# Mutating a nanobody against a glycoside hydrolase family 13 N-terminal domain-containing protein

The target was a glycoside hydrolase family 13 N-terminal domain-containing protein from Desulfobulbaceae, or possibly one domain of it.

Target sequence: MKRVFCLCVGVTLLSGCASHSCRVEGGTLTLLLDRPGAAQVALAISLDRFTPRPAHRTSDAWAVSVPAGASFRYFYLVDNQVFLPDCRLREQDDFGAWNCVYEPEL

Starting nanobody, numbered sequentially rather than by an antibody scheme: QVQLVQSGGGLVQAGGSLRLSCAASVRIDDLLSMGWYRQAPGKQRELVADIFVGGWTNYADSGKGRFTISRDNAKNTVYLQMNRLKPEDTAVYYCHAMSREGRNDKAWGQGTQVTVSS

The predicted pose of the binder on its target:
């Protein structure tokens, strides 16, 4: 089983100052969000036109898994609010909204 | 541009019920969310309820347990069922939609007055 660090925030950022992280294992990307006060969290990714995917609470974070292997844009919904985590790779869409960018194999 | 057409407001006695409707000019499966905000005189506009693509719903505490949001994809329409209405529910209710790609390109309905008399 192979584990690689995600590049959700520029070059492989693993520091304890990041509020989110990710890992890739066996073709699955698991995104983790550190929001212990949140009642609900969902991930929205461009691959399915931002259909909200509920995250589940673990002991350390909110977790949600999506297929690895394709680039996509994403944001979170935290307690019914759009939330953009501290990601280094970002792009602005045609209507001025910022999205985080996931790129595999950077 | 997404256009939203509202119906269903009016005057009702306290304890009564109303159903608000909001029809979208596009398939509601193509939107990230639809829902309602309300604004009473002298107050800020506040969320009442919304429903996201995939069926995820959210309710403000003020209407939780009394209000139900639902959608009918065949009619491109979202409904807000408001039960056990109170005078403090009196406001203009605005339908709201958020696009999937380009979520800052938001749409608002024309507003409908809901008046709850004691």
């Amino acid at each position: 089983m192979k584990r690689v660090f995600c590049l959700c925030v520029g070059v492989t950022l693993l520091s304890g100052c990041a509020s989110h992280s990710c890992r890739v294992e066996g073709g699955t990307l698991t995104l983790l969000l550190d929001r212990p006060g949140a009642a609900q969290v969902a991930l929205a990714i461009s691959l399915d036109r931002f259909t909200p995917r509920p995250a589940h609470r673990t002991s350390d974070a909110w977790a949600v898994s999506v297929p690895a292997g394709a680039s996509f844009r994403y944001f979170y919904l935290v307690d019914n609010q759009v939330f953009l985590p501290d990601c280094r790779l970002r792009e602005q869409d045609d209507f001025g909204a910022w999205n985080c960018v996931y790129e595999p194999e950077l | 541009q997404v256009q939203l057409v509202q119906s269903g407001g009016g005057l009702v006695q306290a304890g009564g019920s109303l159903r608000l409707s909001c029809a979208a000019s596009v398939r509601i499966d193509d939107l990230l969310s639809m829902g309602w905000y309300r604004q009473a005189p002298g107050k800020q506009r506040e969320l009442v309820a919304d429903i996201f693509v995939g069926g995820w719903t959210n309710y403000a505490d003020s209407g939780k347990g009394r209000f139900t949001i639902s959608r009918d994809n065949a009619k491109n329409t979202v409904y807000l069922q408001m039960n056990r209405l109170k005078p403090e529910d009196t406001a203009v209710y605005y339908c709201h939609a958020m696009s999937r790609e380009g979520r800052n390109d938001k749409a608002w309905g024309q507003g409908t007055q809901v008046t709850v008399s004691s």

All structures and outcomes described here are computed predictions, and none was measured in an experiment.

## Design 1: Trp56Val

The Trp56Val mutation in CDR2 was predicted to bind far worse than the starting nanobody, which served as the first baseline. The tryptophan had rested against target Gln40 and Ala42, whereas the valine variant could not be placed reliably on the target. Valine is short and branches close to the backbone, so it may have lacked the reach to replace the broad indole ring. The baseline was unchanged.

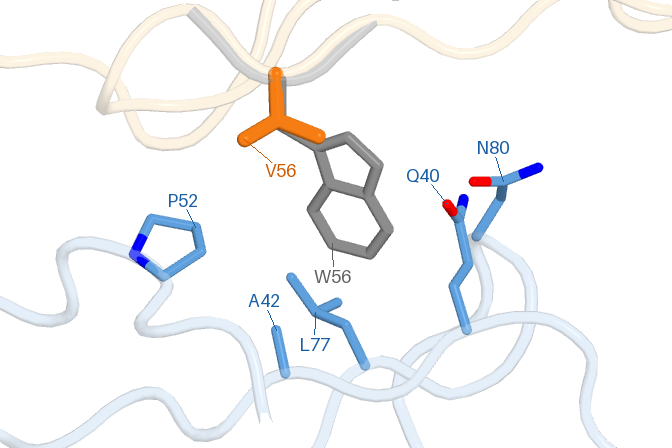
Trp56Val, overlaid on the earlier pose near target Gln40, Ala42, Pro52, Leu77 and Asn80, with the old side chain in gray, the new one in orange and target residues in blue. Throughout, dashed lines are the polar contacts of just the one model drawn; some don't hold up in repeat predictions, and the text doesn't count them.

## Design 2: Leu32Tyr

Replacing Leu32 in CDR1 with tyrosine was also predicted to make binding far worse. The leucine had made a nonpolar contact with Phe75, on a strand of the target, and the mutation left no dependable model of the complex. A longer, rigid ring ending in a polar hydroxyl may have fitted poorly into the space available. Leucine was retained.

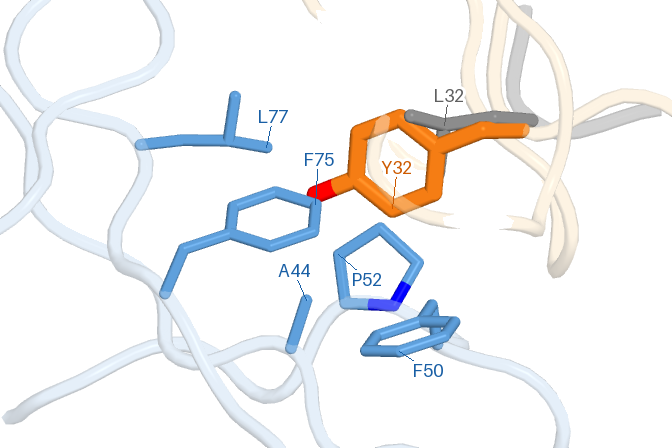
Leu32Tyr, shown with target Phe50, Pro52, Phe75 and Leu77.

## Design 3: Gly102Arg

With Gly102Arg in CDR3, the nanobody was predicted to bind better. Glycine, having no side chain, had offered only a backbone hydrogen bond to target Asp93. Arginine exchanged this for a salt bridge with target Asp94 and lay against target Phe95, while binder Asn104 gained a hydrogen bond to the backbone of that phenylalanine.

Arginine plausibly suited this target loop because its charged tip can pair with an acid while its long stem covers an aromatic neighbor. This design became the baseline.

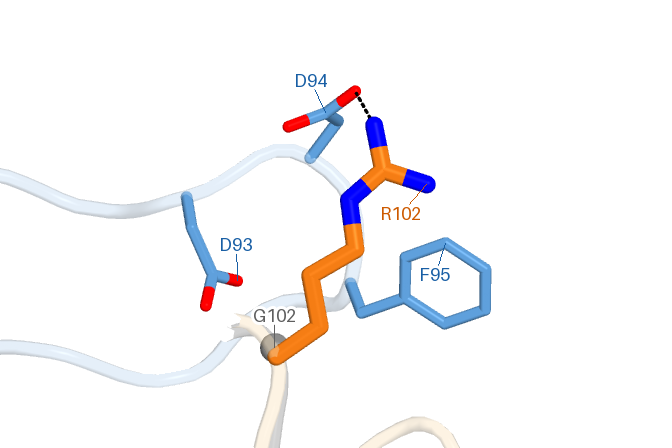
Gly102Arg beside target Asp93, Asp94 and Phe95.

## Design 4: Arg102Tyr and Arg103Ser

The paired CDR3 mutations Arg102Tyr and Arg103Ser were predicted to bind far worse than the baseline. Besides the contacts of Arg102 with target Asp94 and Phe95, they put those of Arg103 at stake. That side chain had lain across target Phe75, Val82 and Ala97, forming hydrogen bonds to Asn99 and the backbone of Trp98.

No convincing binding arrangement emerged for the variant. Tyrosine cannot form a salt bridge, and serine is too short to span the surface that Arg103 covered, but the damage could not be assigned to either mutation alone. Both arginines stayed.

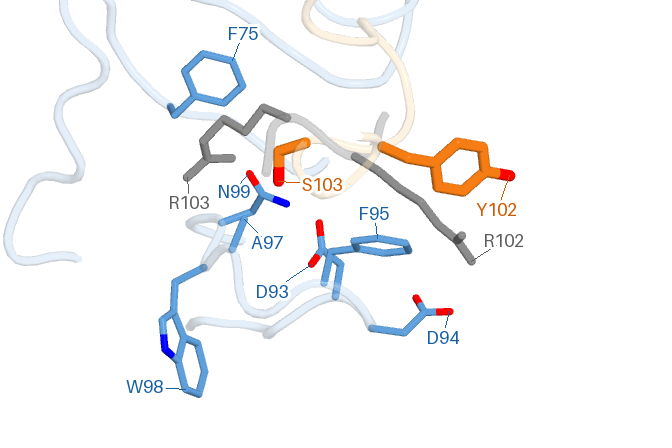
Arg102Tyr and Arg103Ser, overlaid on the earlier pose near target Phe75, Asp94, Phe95, Ala97, Trp98 and Asn99.

## Design 5: Val53Arg

Predicted binding was far worse after Val53Arg in CDR2. The valine had touched target Pro52, and with arginine in its place the position of the nanobody became uncertain. The same target loop carried Arg49 and was already engaged by binder Arg100, so another long, positive side chain may have caused crowding or repulsion. The mutation was discarded.

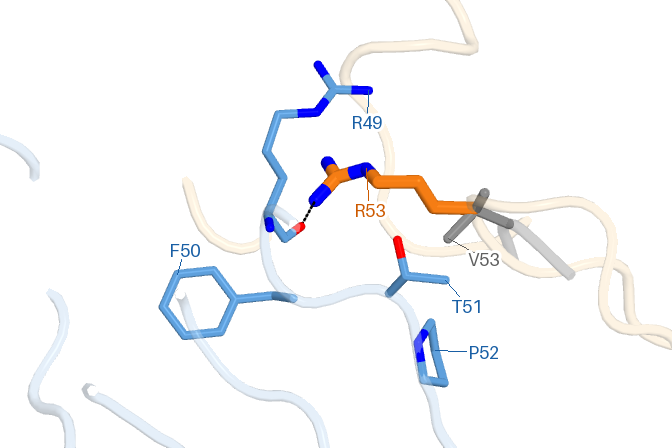
Val53Arg next to target Arg49, Phe50, Thr51 and Pro52.

## Design 6: Trp56Leu and Met98Arg

A design combining Trp56Leu in CDR2 with Met98Arg in CDR3 was predicted to bind better. In the baseline model, Trp56 now lay against target Pro54, whereas the leucine replacing it contacted target Asn80. Binder Met98 had made no consistent contact, and arginine there only grazed target Val82.

Position 56 evidently did not need an aromatic ring in this combination, and leucine may have supplied reach that valine lacked. The comparison could not show which mutation was responsible for the gain. Both were carried into the new baseline.

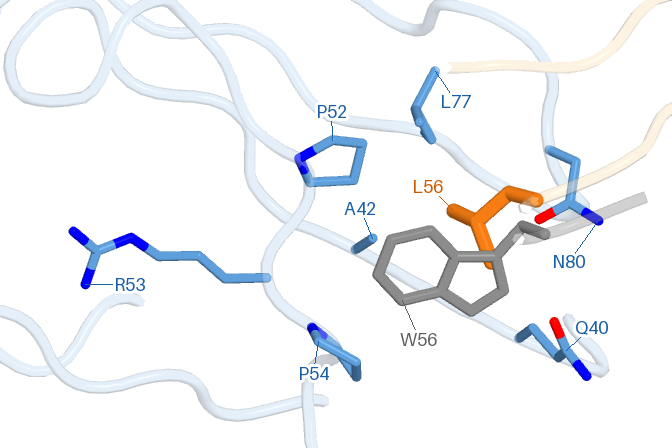
Trp56Leu among target residues including Gln40, Ala42, Pro54, Leu77 and Asn80.

## Design 7: Val53Arg

On the updated baseline, Val53Arg was again predicted to bind far worse. Valine had been only lightly in touch with target Phe50, Thr51 and Pro52, yet the arginine variant had no well-defined placement. This suggested that the trouble lay more in accommodating arginine, with binder Arg100 still present, than in losing the valine contacts. Valine was kept.

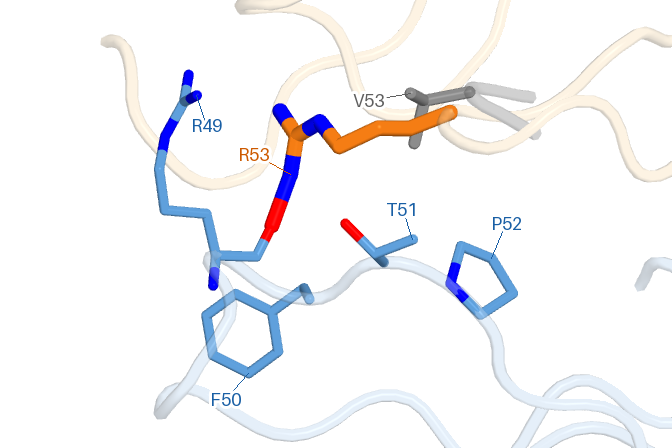
Val53Arg beside the target loop from Arg49 to Pro52.

## Design 8: Thr57Leu

The CDR2 mutation Thr57Leu left predicted binding about the same. Threonine and leucine each formed a hydrogen bond to target Asn80 through the binder backbone, and elsewhere binder Val53 settled against target Pro52. A backbone interaction can survive a change of side chain, which probably explained the tolerance. The baseline kept Thr57.

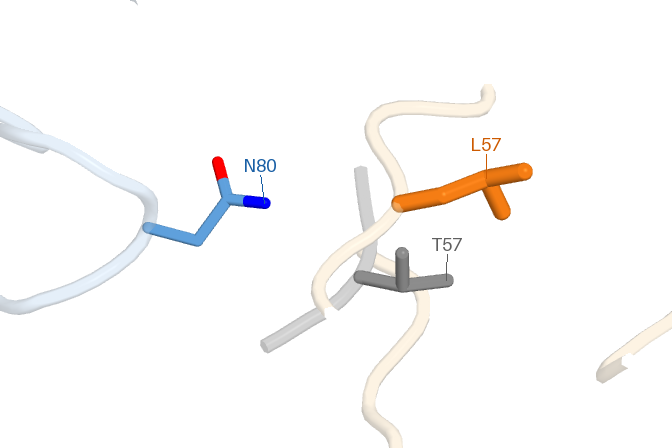
Thr57Leu with target Asn80.

## Design 9: Asn58Tyr

Introducing Asn58Tyr in CDR2 gave a nanobody predicted to bind better. Asparagine had contacted only target Asn80, while the larger tyrosine extended over Asp79 as well. The surrounding binder residues also changed their contacts with target Asn80: framework Leu47 came against it, CDR2 Asp50 touched it and formed a hydrogen bond, and Thr57 lost its backbone bond.

The flat ring probably covered this polar loop more fully and helped seat Asn80 against the nanobody. Tyr58 joined the baseline.

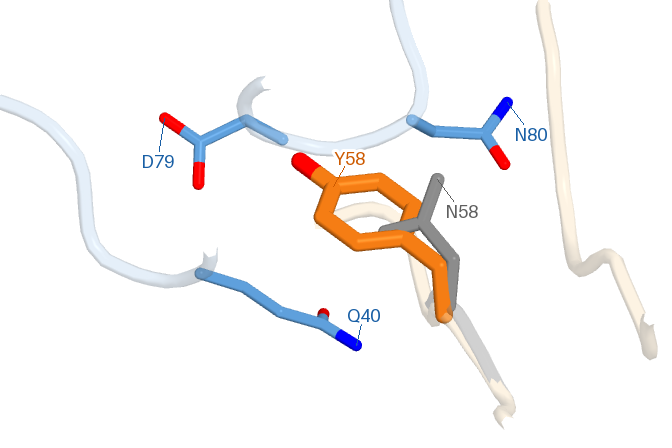
Asn58Tyr near target Gln40, Asp79 and Asn80, with the old binder overlaid on the new pose.

## Design 10: Arg100Ile

Arg100Ile in CDR3 was predicted to bind about as well as the baseline. The arginine had formed hydrogen bonds to target Thr51 and the backbone of Asp48 and Arg49, but it had also pressed against the like-charged Arg49 side chain. Isoleucine made a nonpolar contact with target Phe50 instead.

Binder Glu101 lost its contact and salt bridge with target Arg49 and gained contact with target Phe95. Binder Val53 left target Thr51, binder Leu32 met target Phe75, and binder Arg98 bonded to the backbone of target Asn80. These gains, together with relief of charge repulsion, may have balanced the lost polar interactions. The mutation was not adopted.

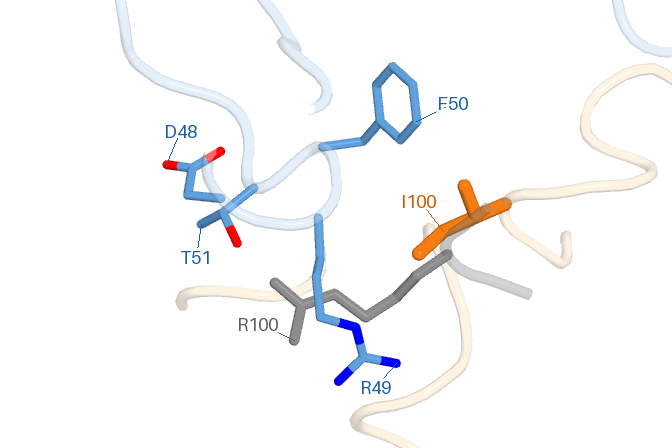
Arg100Ile against target Asp48, Arg49, Phe50 and Thr51.

## Design 11: Asn104Glu

The nanobody carrying Asn104Glu in CDR3 was predicted to bind worse. Asparagine had nestled against target Phe95 and Ala97 and formed a hydrogen bond to the Phe95 backbone, whereas glutamate held no stable contact. Binder Glu101, Arg103 and Asp105 also lost packing against target Arg49, Ala97 and Phe95, respectively, although binder Arg98 gained hydrogen bonds to target Asn80.

A longer, negative side chain was probably a poor match for a nonpolar patch close to target Asp93 and Asp94. Asn104 remained in the baseline.

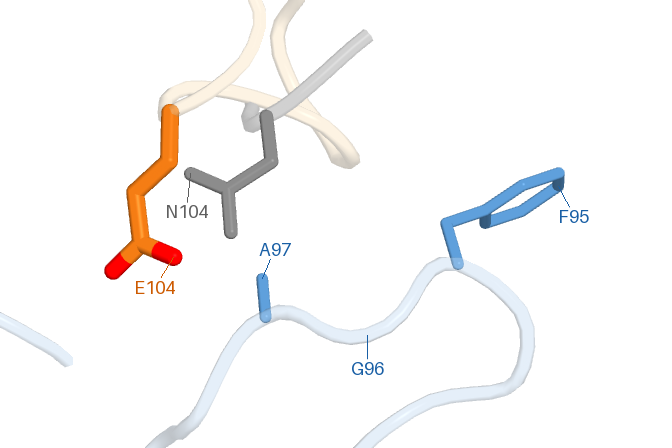
Asn104Glu alongside target Phe95, Gly96 and Ala97.

## Design 12: Val53Arg and Arg100Ile

Together, Val53Arg and Arg100Ile produced little change in predicted binding. Where valine had touched only target Thr51, Arg53 lay against Phe50 and Thr51 and formed hydrogen bonds to Thr51 and the Arg49 backbone. It thus took over much of the former role of binder Arg100, including the closeness to the positive charge of target Arg49. Ile100 again contacted target Phe50, and binder Glu101 left target Arg49 and Phe50 for Phe95.

The contrast with designs 5 and 7 suggested that this loop could accept an arginine from either binder position, but not from both at once. That inference was tentative, because Tyr58 had also been added since those designs. Neither mutation was carried forward.

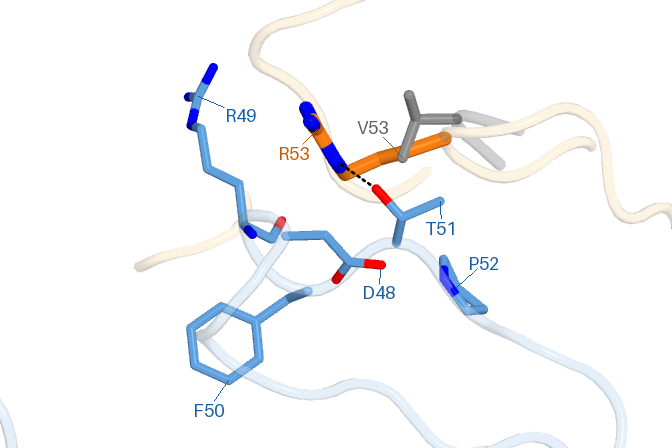
Val53Arg with target Asp48, Arg49, Phe50, Thr51 and Pro52.

## Design 13: Tyr58Ser

Shrinking the side chain with Tyr58Ser was predicted to worsen binding. Serine still touched target Asn80 but no longer reached Asp79. Binder Leu47 and Asp50 lost their contacts with target Asn80, and the backbone hydrogen bond from binder Thr57 returned.

This essentially reversed the changes seen in design 9. Since both asparagine and serine fared worse than tyrosine, the large ring probably supported the whole group of contacts. The baseline kept Tyr58.

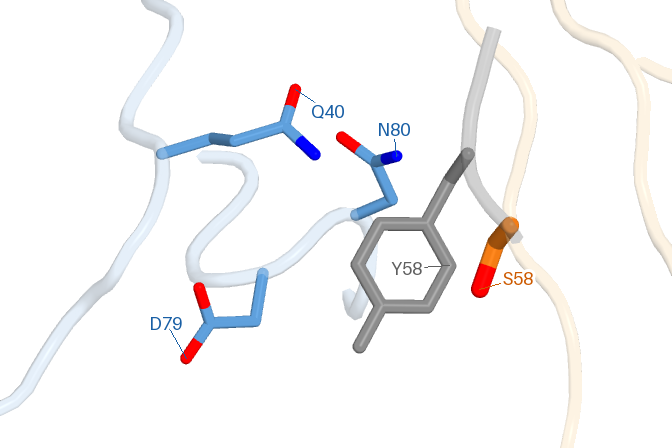
Tyr58Ser near target Gln40, Asp79 and Asn80.

## Design 14: Asp105Glu

Predicted binding was essentially unchanged by Asp105Glu in CDR3. Aspartate had touched target Phe95, while the longer glutamate found no lasting partner, and binder Asn104 lost its hydrogen bond to the Phe95 backbone. These interactions apparently mattered little, which suggested that the penalty in design 11 involved more than that hydrogen bond. Asp105 was left in place.

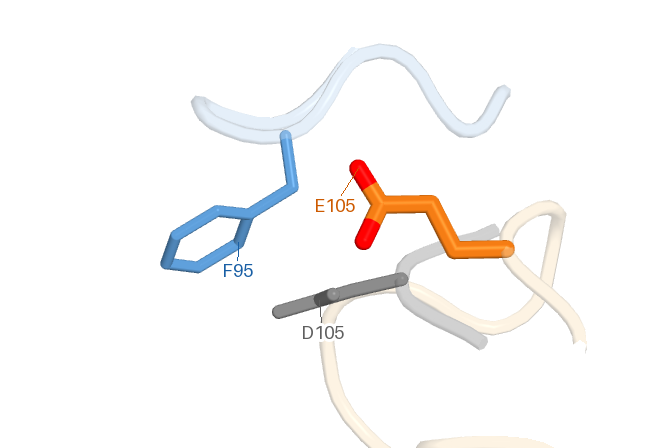
Asp105Glu beside target Phe95.

## Design 15: Arg98Lys

Although it preserved the charge, Arg98Lys in CDR3 was predicted to bind far worse. Arginine had only brushed target Asn80 and Val82. Lysine still brushed Asn80, and binder Asp105 lost its contact with target Phe95.

Such small differences did not explain so large a penalty. The flat guanidinium group of arginine may have helped to shape CDR3 in a way that the lysine amine could not. Arg98 was retained.

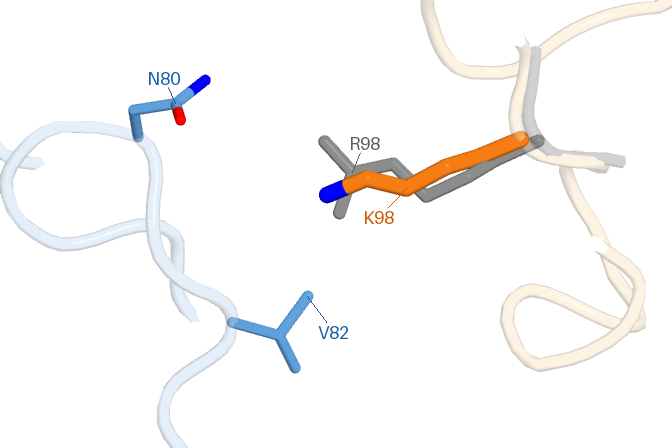
Arg98Lys with target Asn80 and Val82.

## Design 16: Arg98Met

Restoring the original residue through Arg98Met was predicted to make binding worse. The light contacts of arginine with target Asn80 and Val82 disappeared, and methionine made no persistent ones of its own.

This reversion isolated position 98 and indicated that arginine contributed in the current baseline, although it left the contribution of Leu56 unresolved. Neutral methionine cost less than lysine had, so positive charge alone could not account for the preference. The baseline was unchanged.

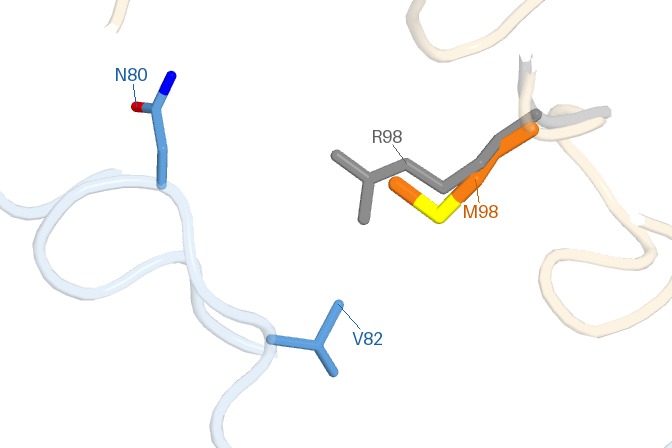
Arg98Met with target Asn80 and Val82.

## The final nanobody

The best overall was design 9, which carried Trp56Leu, Asn58Tyr, Met98Arg and Gly102Arg. It was predicted to bind far better than the starting nanobody, and its interface was modelled with confidence.

Final sequence: QVQLVQSGGGLVQAGGSLRLSCAASVRIDDLLSMGWYRQAPGKQRELVADIFVGGLTYYADSGKGRFTISRDNAKNTVYLQMNRLKPEDTAVYYCHARSRERRNDKAWGQGTQVTVSS

Not every contact persisted as mutations accumulated. In the final model, binder Arg102 still lay against target Phe95 but lacked its earlier salt bridge to Asp94, and Leu56 had no consistent target contact.

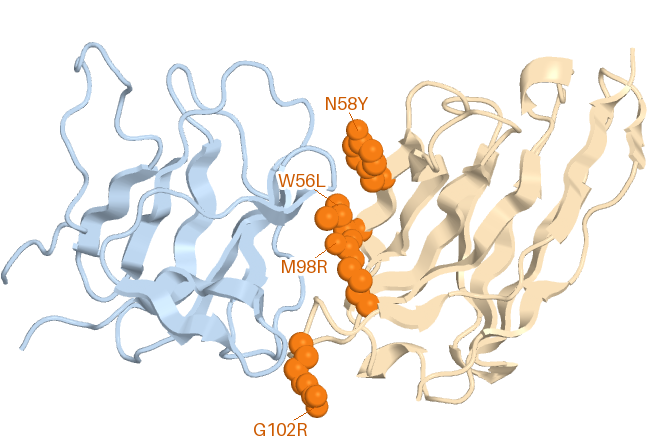
The final complex, with the target in pale blue, the binder in pale orange and the side chains that differ from the start as orange spheres.

## What the predictions favored for this target

Around target Asp79 and Asn80, the predictions favored a large aromatic side chain at binder position 58 over small polar ones, with binder Leu47, Asp50 and Phe52 also surrounding Asn80. Near target Phe95, they favored arginine over glycine at position 102 and neutral asparagine over glutamate at 104. Binder Arg103 spanned the adjoining target strands, although its contribution was never isolated. Position 98 preferred arginine to both lysine and methionine, despite its slight direct contact.

The target loop from Asp48 to Pro52 was met by the acidic binder residues Asp30 and Glu101, which paired with target Arg49, and by Leu32, Val53 and Arg100. The predictions argued against adding arginine at 53 while keeping it at 100, and against tyrosine at 32, valine at 56 and replacing Arg102 and Arg103 together with tyrosine and serine. Positions 57, 100 and 105 tolerated the substitutions tried, without a predicted gain in binding.